The binder, an antibody Fv, covers a helical face and the neighbouring strands and loops of an ABM domain-containing protein from Roseobacter. All structures and binding effects here are computed, not measured.

Target: MGVSEPVAEVVTFRLATGVAPEEFLKAANGIAPFLRASGAVISRTLSVDADGLWTDHITWTSMSAAKTAAQELMQRPEAMPMLKAIEEGSATMRHAPIMLTMD

Starting Fv: VH: EVKLEESGGGLVQPGGSMKLSCVASGFTSGYTFINWVRQSPEKGLEWVAEIEIFFGNAVTYYAESVKGRFTISSDKSKRSVYLQMNNLRAEDTGIYFCSLNYVRVTYWGQGTLVTVSS VL: QAVVTQESALTTSPGETVTLTCRSSTGAFLHGDDANWVQEKPDHLFTGLIGGTNIKNPGVPARFSGSLIGDKAALTITGAQTDDEAIYFCALEYNNHTVFGGGTKLTVL

The predicted pose of the binder on its target:
Amino acid sequence: MGVSEPVAEVVTFRLATGVAPEEFLKAANGIAPFLRASGAVISRTLSVDADGLWTDHITWTSMSAAKTAAQELMQRPEAMPMLKAIEEGSATMRHAPIMLTMD
Amino acid sequence: EVKLEESGGGLVQPGGSMKLSCVASGFTSGYTFINWVRQSPEKGLEWVAEIEIFFGNAVTYYAESVKGRFTISSDKSKRSVYLQMNNLRAEDTGIYFCSLNYVRVTYWGQGTLVTVSS
Amino acid sequence: QAVVTQESALTTSPGETVTLTCRSSTGAFLHGDDANWVQEKPDHLFTGLIGGTNIKNPGVPARFSGSLIGDKAALTITGAQTDDEAIYFCALEYNNHTVFGGGTKLTVL
Repeated sequence: MGVSEPVAEVVTFRLATGVAPEEFLKAANGIAPFLRASGAVISRTLSVDADGLWTDHITWTSMSAAKTAAQELMQRPEAMPMLKAIEEGSATMRHAPIMLTMD
Repeated sequence: EVKLEESGGGLVQPGGSMKLSCVASGFTSGYTFINWVRQSPEKGLEWVAEIEIFFGNAVTYYAESVKGRFTISSDKSKRSVYLQMNNLRAEDTGIYFCSLNYVRVTYWGQGTLVTVSS
Repeated sequence: QAVVTQESALTTSPGETVTLTCRSSTGAFLHGDDANWVQEKPDHLFTGLIGGTNIKNPGVPARFSGSLIGDKAALTITGAQTDDEAIYFCALEYNNHTVFGGGTKLTVL
């Protein structure tokens, strides 16, 4: 069986004051073409809990692809609306190999 | 131009402590990851630690051989990354380099020598 | 616990094409994970050559190229020069760690 090590990228954050969830969803979807062009995104889910904590969970084909894309994205104009919508100081990002997936 | 400069190496006794510095410049990023790598004749290149800085928040990772003894940290205002090394052992002897991965390009500093000897 | 394996030494001649290889014990390169290549010259002078498997660092001569070949990453020098005599390390990012190979000593005679 071939060795496959997809990677979870998990970003948690809060929205800046005055940003509506609908505005953020539009901004977050604005990076979809960049993500698709990478060829390395397996899936993306974006959620928010009752306390207003957002989670953007992207599954990547490799650690290198995930980290490279994150660096490139920080410079892309299509990412600026999303990045500006995030409350300064609230974002954390972690990467981890996925050890188990269940349908 | 990306530039990395290490400093802080020298001679230290076993059990001692030492702090290395890496000044990194010539790039702009809201997501930065910098590594410490050491080289010795016995082991070649050995990764030591990584710090990932995302919007001012840091996540750190360590090689098993240094966990609990070494701490990597940063000071954004000085554009610096540090490696605090405690309870040093002879096998920690080597040339310590900081390196940066930035958009698939890897940059290296010149290295700073750490000698752990009685 | 990934192990990255490289040839310990290779010999080539000026003008020849030589390929250095790098394999991961986890099969990372077959899965498409990226390799980085670093050149060491005396005295402990490290220069990044290739990142992202095939992206040359600025200033790296055109004769250097990187690729994936099956389960291996490869660094190819097309038209080797005596100045290319060096030790070449392959690096893999694995599980938030970087794993280096043992390095290949390239001799150009």

Numbering runs sequentially along each chain. Binder residues carry HC (heavy chain) or LC (light chain), and unprefixed residues are the target's. The starting design is the first lead.

The first mutant is HC Y31E + LC H31N + LC D33Q + LC Y94T. HC Y31, in CDR-H1, lies against A70, Q71 and M93, LC H31 rests on S4, LC D33 grazes S62, and LC Y94 has no stable partner. With these swaps introduced, predicted affinity falls steeply. The model finds no reliable pose, so contacts cannot explain the loss, though a charge would plausibly sit badly beside A70 and M93.

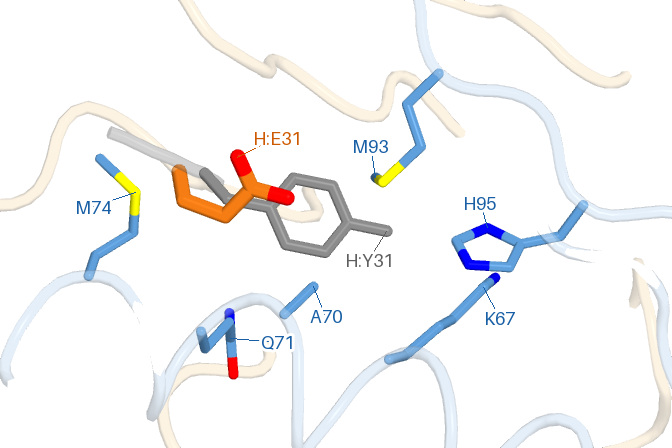
HC Y31E near A70, Q71 and M93, with the old side chain gray, the new one orange and target residues blue. Here and below, any dashes link polar atoms that lie close in one sampled model; the discussion ignores those that don't recur across predictions.

Next is HC E52D + HC N101Y. HC E52 in CDR-H2 salt-bridges K67, and HC N101 in CDR-H3 hydrogen-bonds Q71 through its backbone. From what the model says, the pair likely diminishes binding. The tyrosine keeps that bond and adds contacts with K67 and T68, but the shorter aspartate hardly reaches K67. The lost salt bridge may outweigh the gains.

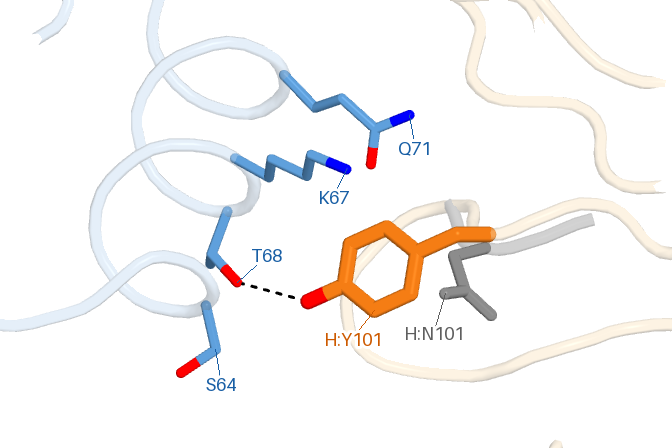
HC N101Y with S64, K67, T68 and Q71.

HC Y31L alone replaces the ring lying against A70, Q71 and M93. If it is introduced, binding is expected to improve. Leucine keeps those contacts and the backbone bond to Q71, while HC R104 gains hydrogen bonds to S64 and T68. A sizeable nonpolar side chain seems to suit this patch, and CDR-H3 may settle better. This becomes the current lead.

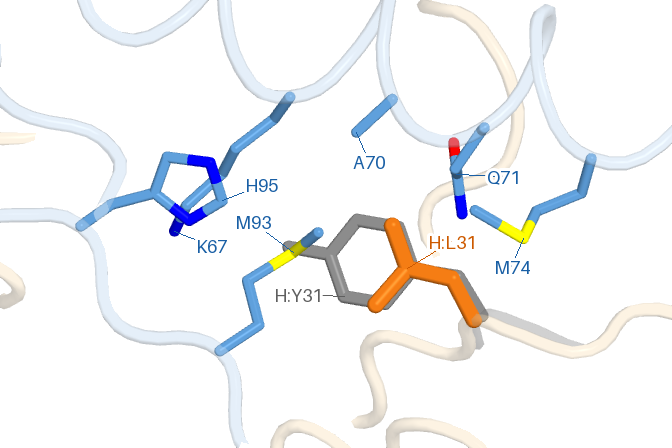
HC Y31L with A70, Q71, M74 and M93.

In HC G30Q + HC N57G, the original glycine skims M74, while the asparagine touches T92 and hydrogen-bonds the backbone of G89 and A91. The mutant behaves in the model as a compromised binder. The glutamine adds nothing, and HC G57 loses hold of the target, probably freeing an anchor of CDR-H2.

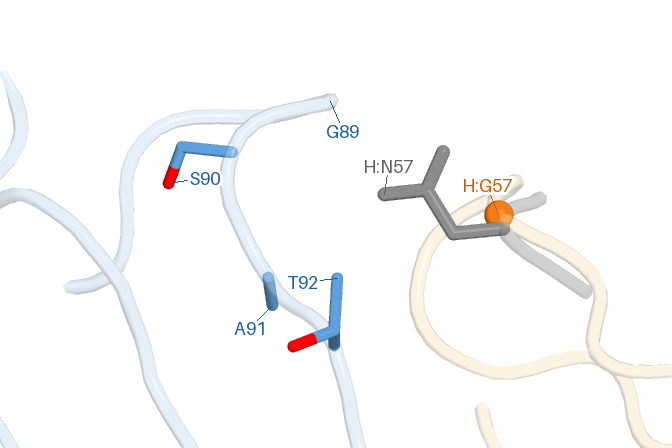
HC N57G with G89, S90, A91 and T92.

HC G30F + HC F33S changes the same glycine and the ring that rests on K67 and Q71. Following these swaps, the modelled complex is much less stable. HC F30 reaches L83, but the serine scarcely meets Q71, and HC F54 and HC F55 leave M74. Added bulk, lost bulk or both may unseat the loops.

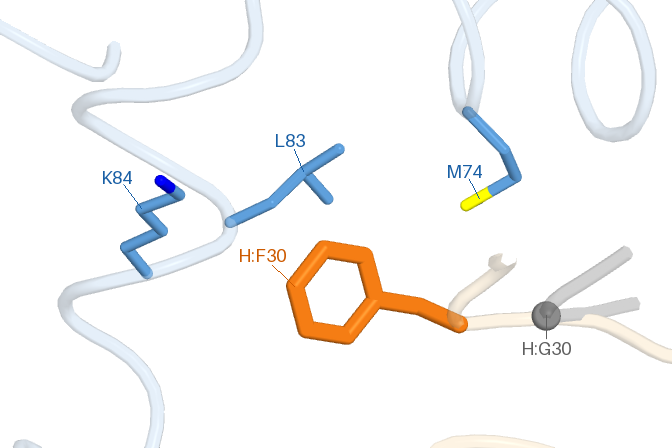
HC G30F with M74, L83 and K84.

The next mutant is HC T28H + HC L31M + LC G27A + LC N96R. HC T28 brushes Q75, HC L31 covers A70, Q71 and M93, LC G27 is free, and LC N96 in CDR-L3 hydrogen-bonds the H95 backbone. Predicted affinity drops sharply. Methionine preserves the leucine's contacts and adds M74, whereas arginine trades the H95 bond for contact with M63. That trade is a possible cause, though not isolated.

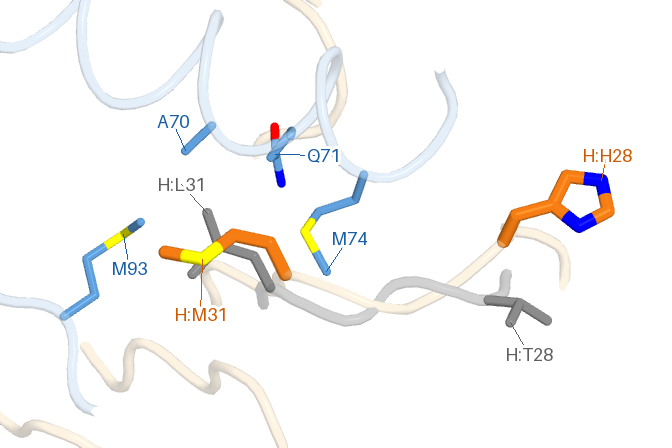
HC L31M and HC T28H with A70, Q71, M74 and M93.

HC F33N + LC N96Q alters the ring over K67 and Q71 and the amide bonded to H95. The model says this likely diminishes binding greatly. Glutamine keeps the H95 bond and asparagine bonds to Q71, but the bridge from HC E52 to K67 disappears. A small polar residue at HC 33 may support that region poorly.

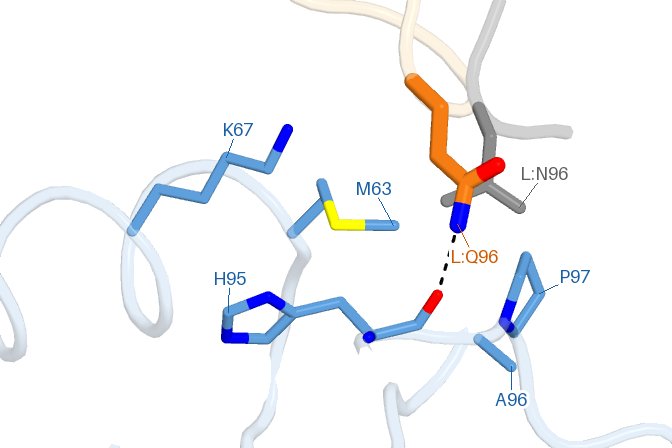
LC N96Q with M63, K67, H95 and P97.

In LC T26Y + LC A28R + LC D33L + LC E93M, the first two sites make no lasting contact, LC D33 grazes E5, and LC E93 touches M63 and salt-bridges K67. Binding is expected to weaken greatly. Methionine keeps M63 but cannot pair with the lysine, and CDR-H3 loses contacts with S64, T68 and E72. Removing charge near K67 may contribute.

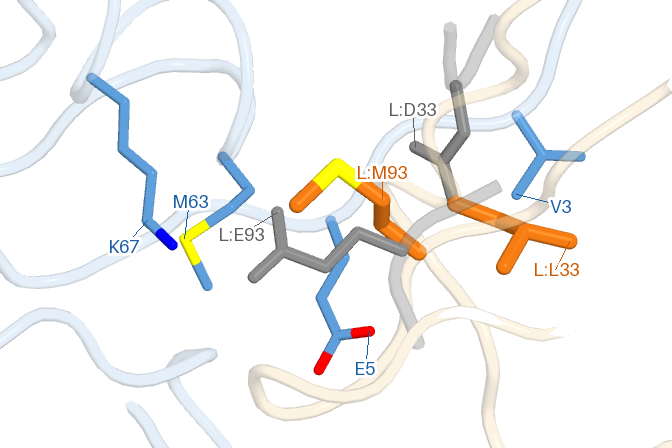
LC E93M and LC D33L with V3, E5, M63 and K67.

HC L31V + HC N57V + LC T26H + LC N95R changes the leucine on A70, Q71 and M93, the asparagine bonded to G89 and A91, a free threonine and an asparagine skimming P97. The mutant is modelled as a poorer binder. Arginine gains a salt bridge to E5, but HC V31 trades M93 for M74, and HC V57 only touches T92. The missing backbone bonds are again suspects.

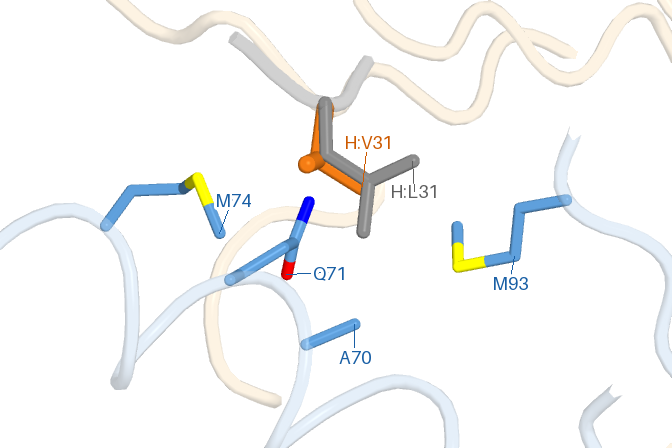
HC L31V with A70, Q71, M74 and M93.

HC F54G removes a ring nestled among V11, M74, A91, T92 and M93. The predicted complex is about equally stable. Neighbouring HC F55 takes up V11, A91 and M93, which probably compensates. The current lead is unchanged.

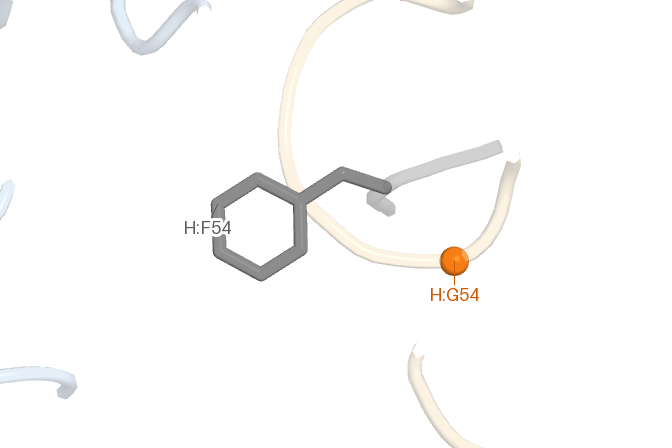
HC F54G, with the old binder laid onto the new pose and no target residue close enough to draw.

Next comes HC L31S + HC F33D + HC E50Y + LC H31Q. The HC leucine and phenylalanine cover the helix around Q71, HC E50 salt-bridges K67, and LC H31 lies along G2, V3 and S4. Computed affinity falls heavily. Serine and aspartate only graze the helix, and glutamine lets go. Tyrosine hydrogen-bonds K67, but the bridges from HC 50 and HC 52 are gone. Lost packing and charge pairing likely add up.

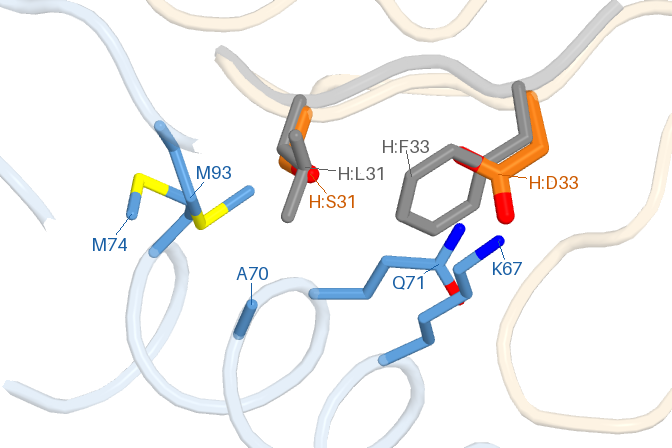
HC L31S and HC F33D with K67, A70, Q71, M74 and M93.

HC F33Y adds a hydroxyl to the ring on K67 and Q71. According to the model, it likely has little effect on binding. The packing stays and a bond to the K67 backbone appears, while HC R104 exchanges its bonds to S64 and T68 for a bridge to E72. These changes may cancel, and HC F33 stays.

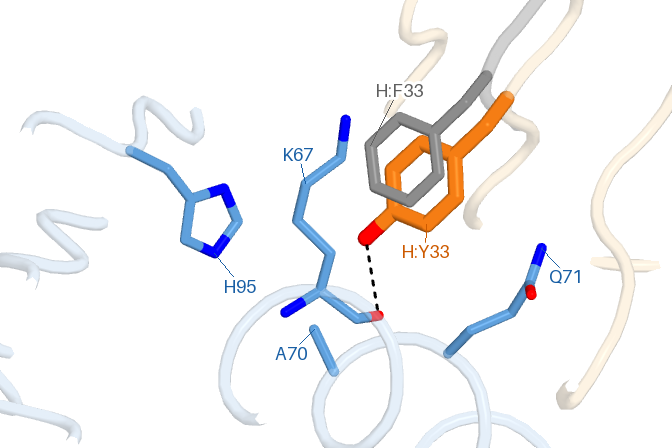
HC F33Y with K67, A70, Q71 and H95.

LC G27S + LC N95G changes a free glycine and the asparagine skimming P97. Binding is predicted to weaken. Neither new residue engages firmly, and CDR-H3 loses contacts with S64, Q71 and E72. The local contacts do not explain this.

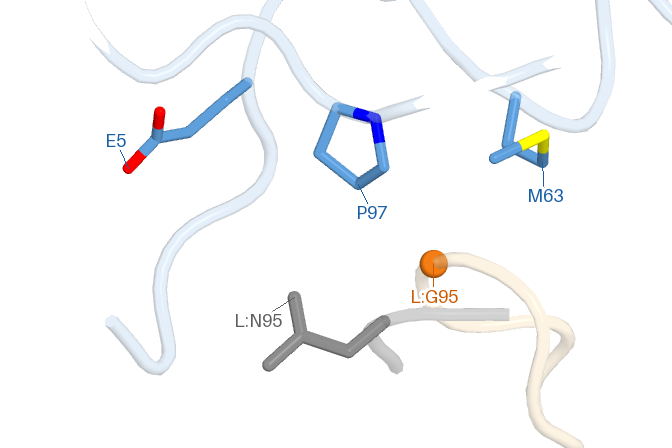
LC N95G with E5, M63 and P97.

HC Y102H + HC V103I sits in CDR-H3, where the tyrosine touches Q71 and hydrogen-bonds Q75, and the valine touches E72 and bonds to Q71 through its backbone. The mutant behaves as an improved binder in the model. Histidine makes only light contact, while isoleucine keeps the valine's interactions and also leans on Q71. Its extra carbon may fit the helix better, though neither swap is tested alone. Both join the current lead.

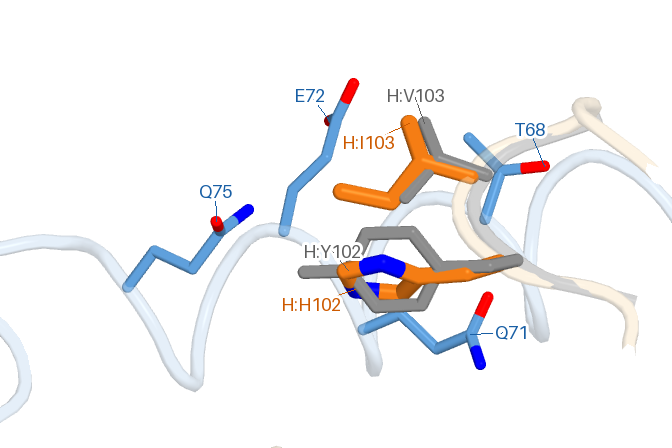
HC V103I and HC Y102H with T68, Q71, E72 and Q75.

HC R104K replaces an arginine that touches and hydrogen-bonds T68. The modelled complex is about as stable as before. Lysine keeps the packing without the bond, and LC N96 gains a bond to K67, so the T68 bond seems dispensable. The swap is not kept here.

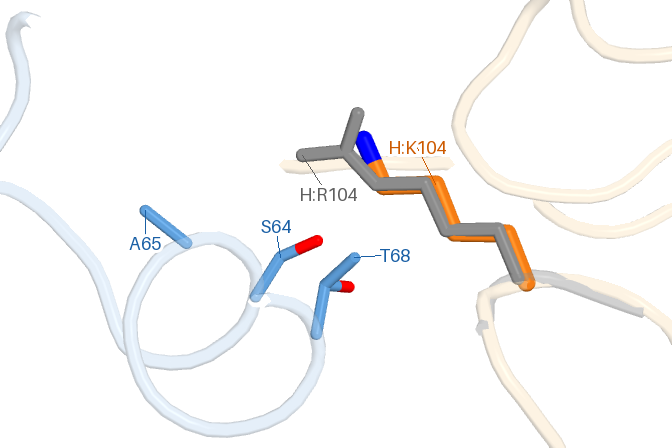
HC R104K with S64, A65 and T68.

HC L31Y + HC F33L + HC F55L + HC R104K changes the leucine on A70, Q71, M74 and M93, the ring on K67 and Q71, the ring on M74 and L83, and the arginine on T68. Predicted affinity rises. Tyrosine extends to K67 as HC L33 recedes, HC L55 meets L83 and A91, and lysine keeps T68. The bridge from LC E93 to K67 is lost. Since leucine beat tyrosine at HC 31 earlier, the ring may benefit from a smaller neighbour at HC 33. All these swaps enter the current lead.

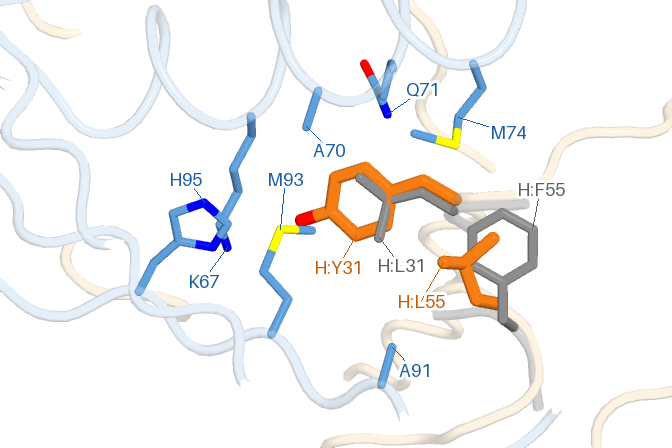
HC L31Y and HC F55L with K67, A70, Q71, M74, A91 and M93.

In LC H31Y + LC Y94W, the histidine now only brushes G2, V3 and S4, and the tyrosine has no stable partner. The model suggests binding is likely unaffected. The larger rings engage no further, probably because they sit at the margin, and are not kept.

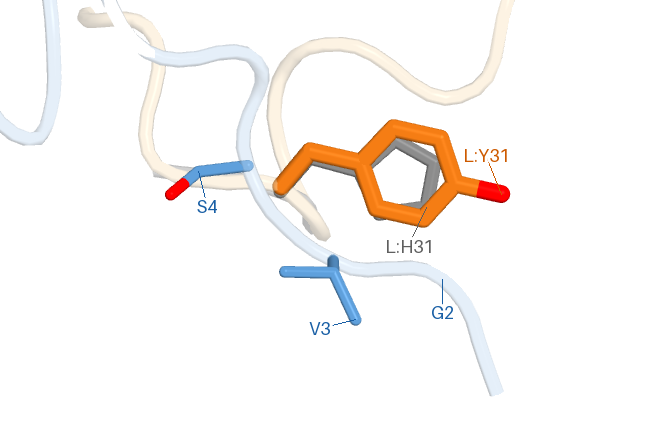
LC H31Y with G2, V3 and S4.

The best design is the start with HC F33L + HC F55L + HC Y102H + HC V103I + HC R104K, and tyrosine restored at HC 31. It has a confidently modelled interface and is predicted to bind far better than the start.

Final Fv: VH: EVKLEESGGGLVQPGGSMKLSCVASGFTSGYTLINWVRQSPEKGLEWVAEIEIFLGNAVTYYAESVKGRFTISSDKSKRSVYLQMNNLRAEDTGIYFCSLNHIKVTYWGQGTLVTVSS VL: QAVVTQESALTTSPGETVTLTCRSSTGAFLHGDDANWVQEKPDHLFTGLIGGTNIKNPGVPARFSGSLIGDKAALTITGAQTDDEAIYFCALEYNNHTVFGGGTKLTVL

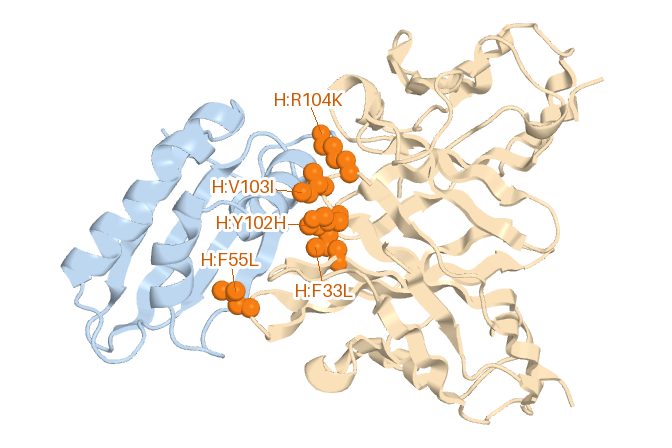
The whole final complex, target pale blue and binder pale orange, with side chains that differ from the start as orange spheres.

The predictions favor nonpolar cover over A70, M74 and M93, with leucine or tyrosine at HC 31 depending on its neighbours, and a hydrophobic or aromatic residue at HC 33. HC 54 and HC 55 supply nonpolar contact around V11, L83 and A91, although one ring can stand in for the other. They favor glutamates at HC 50 and HC 52 facing K67, and asparagines at HC 57 and LC 96 bonding to the target's backbone. CDR-H3 holds Q71 through backbone bonds, with histidine and isoleucine at HC 102 and HC 103, and either arginine or lysine at HC 104 against T68. They disfavor small polar or acidic residues at HC 31 and HC 33, shortening HC E52 and removing the HC N57 amide, though that evidence comes from combined swaps.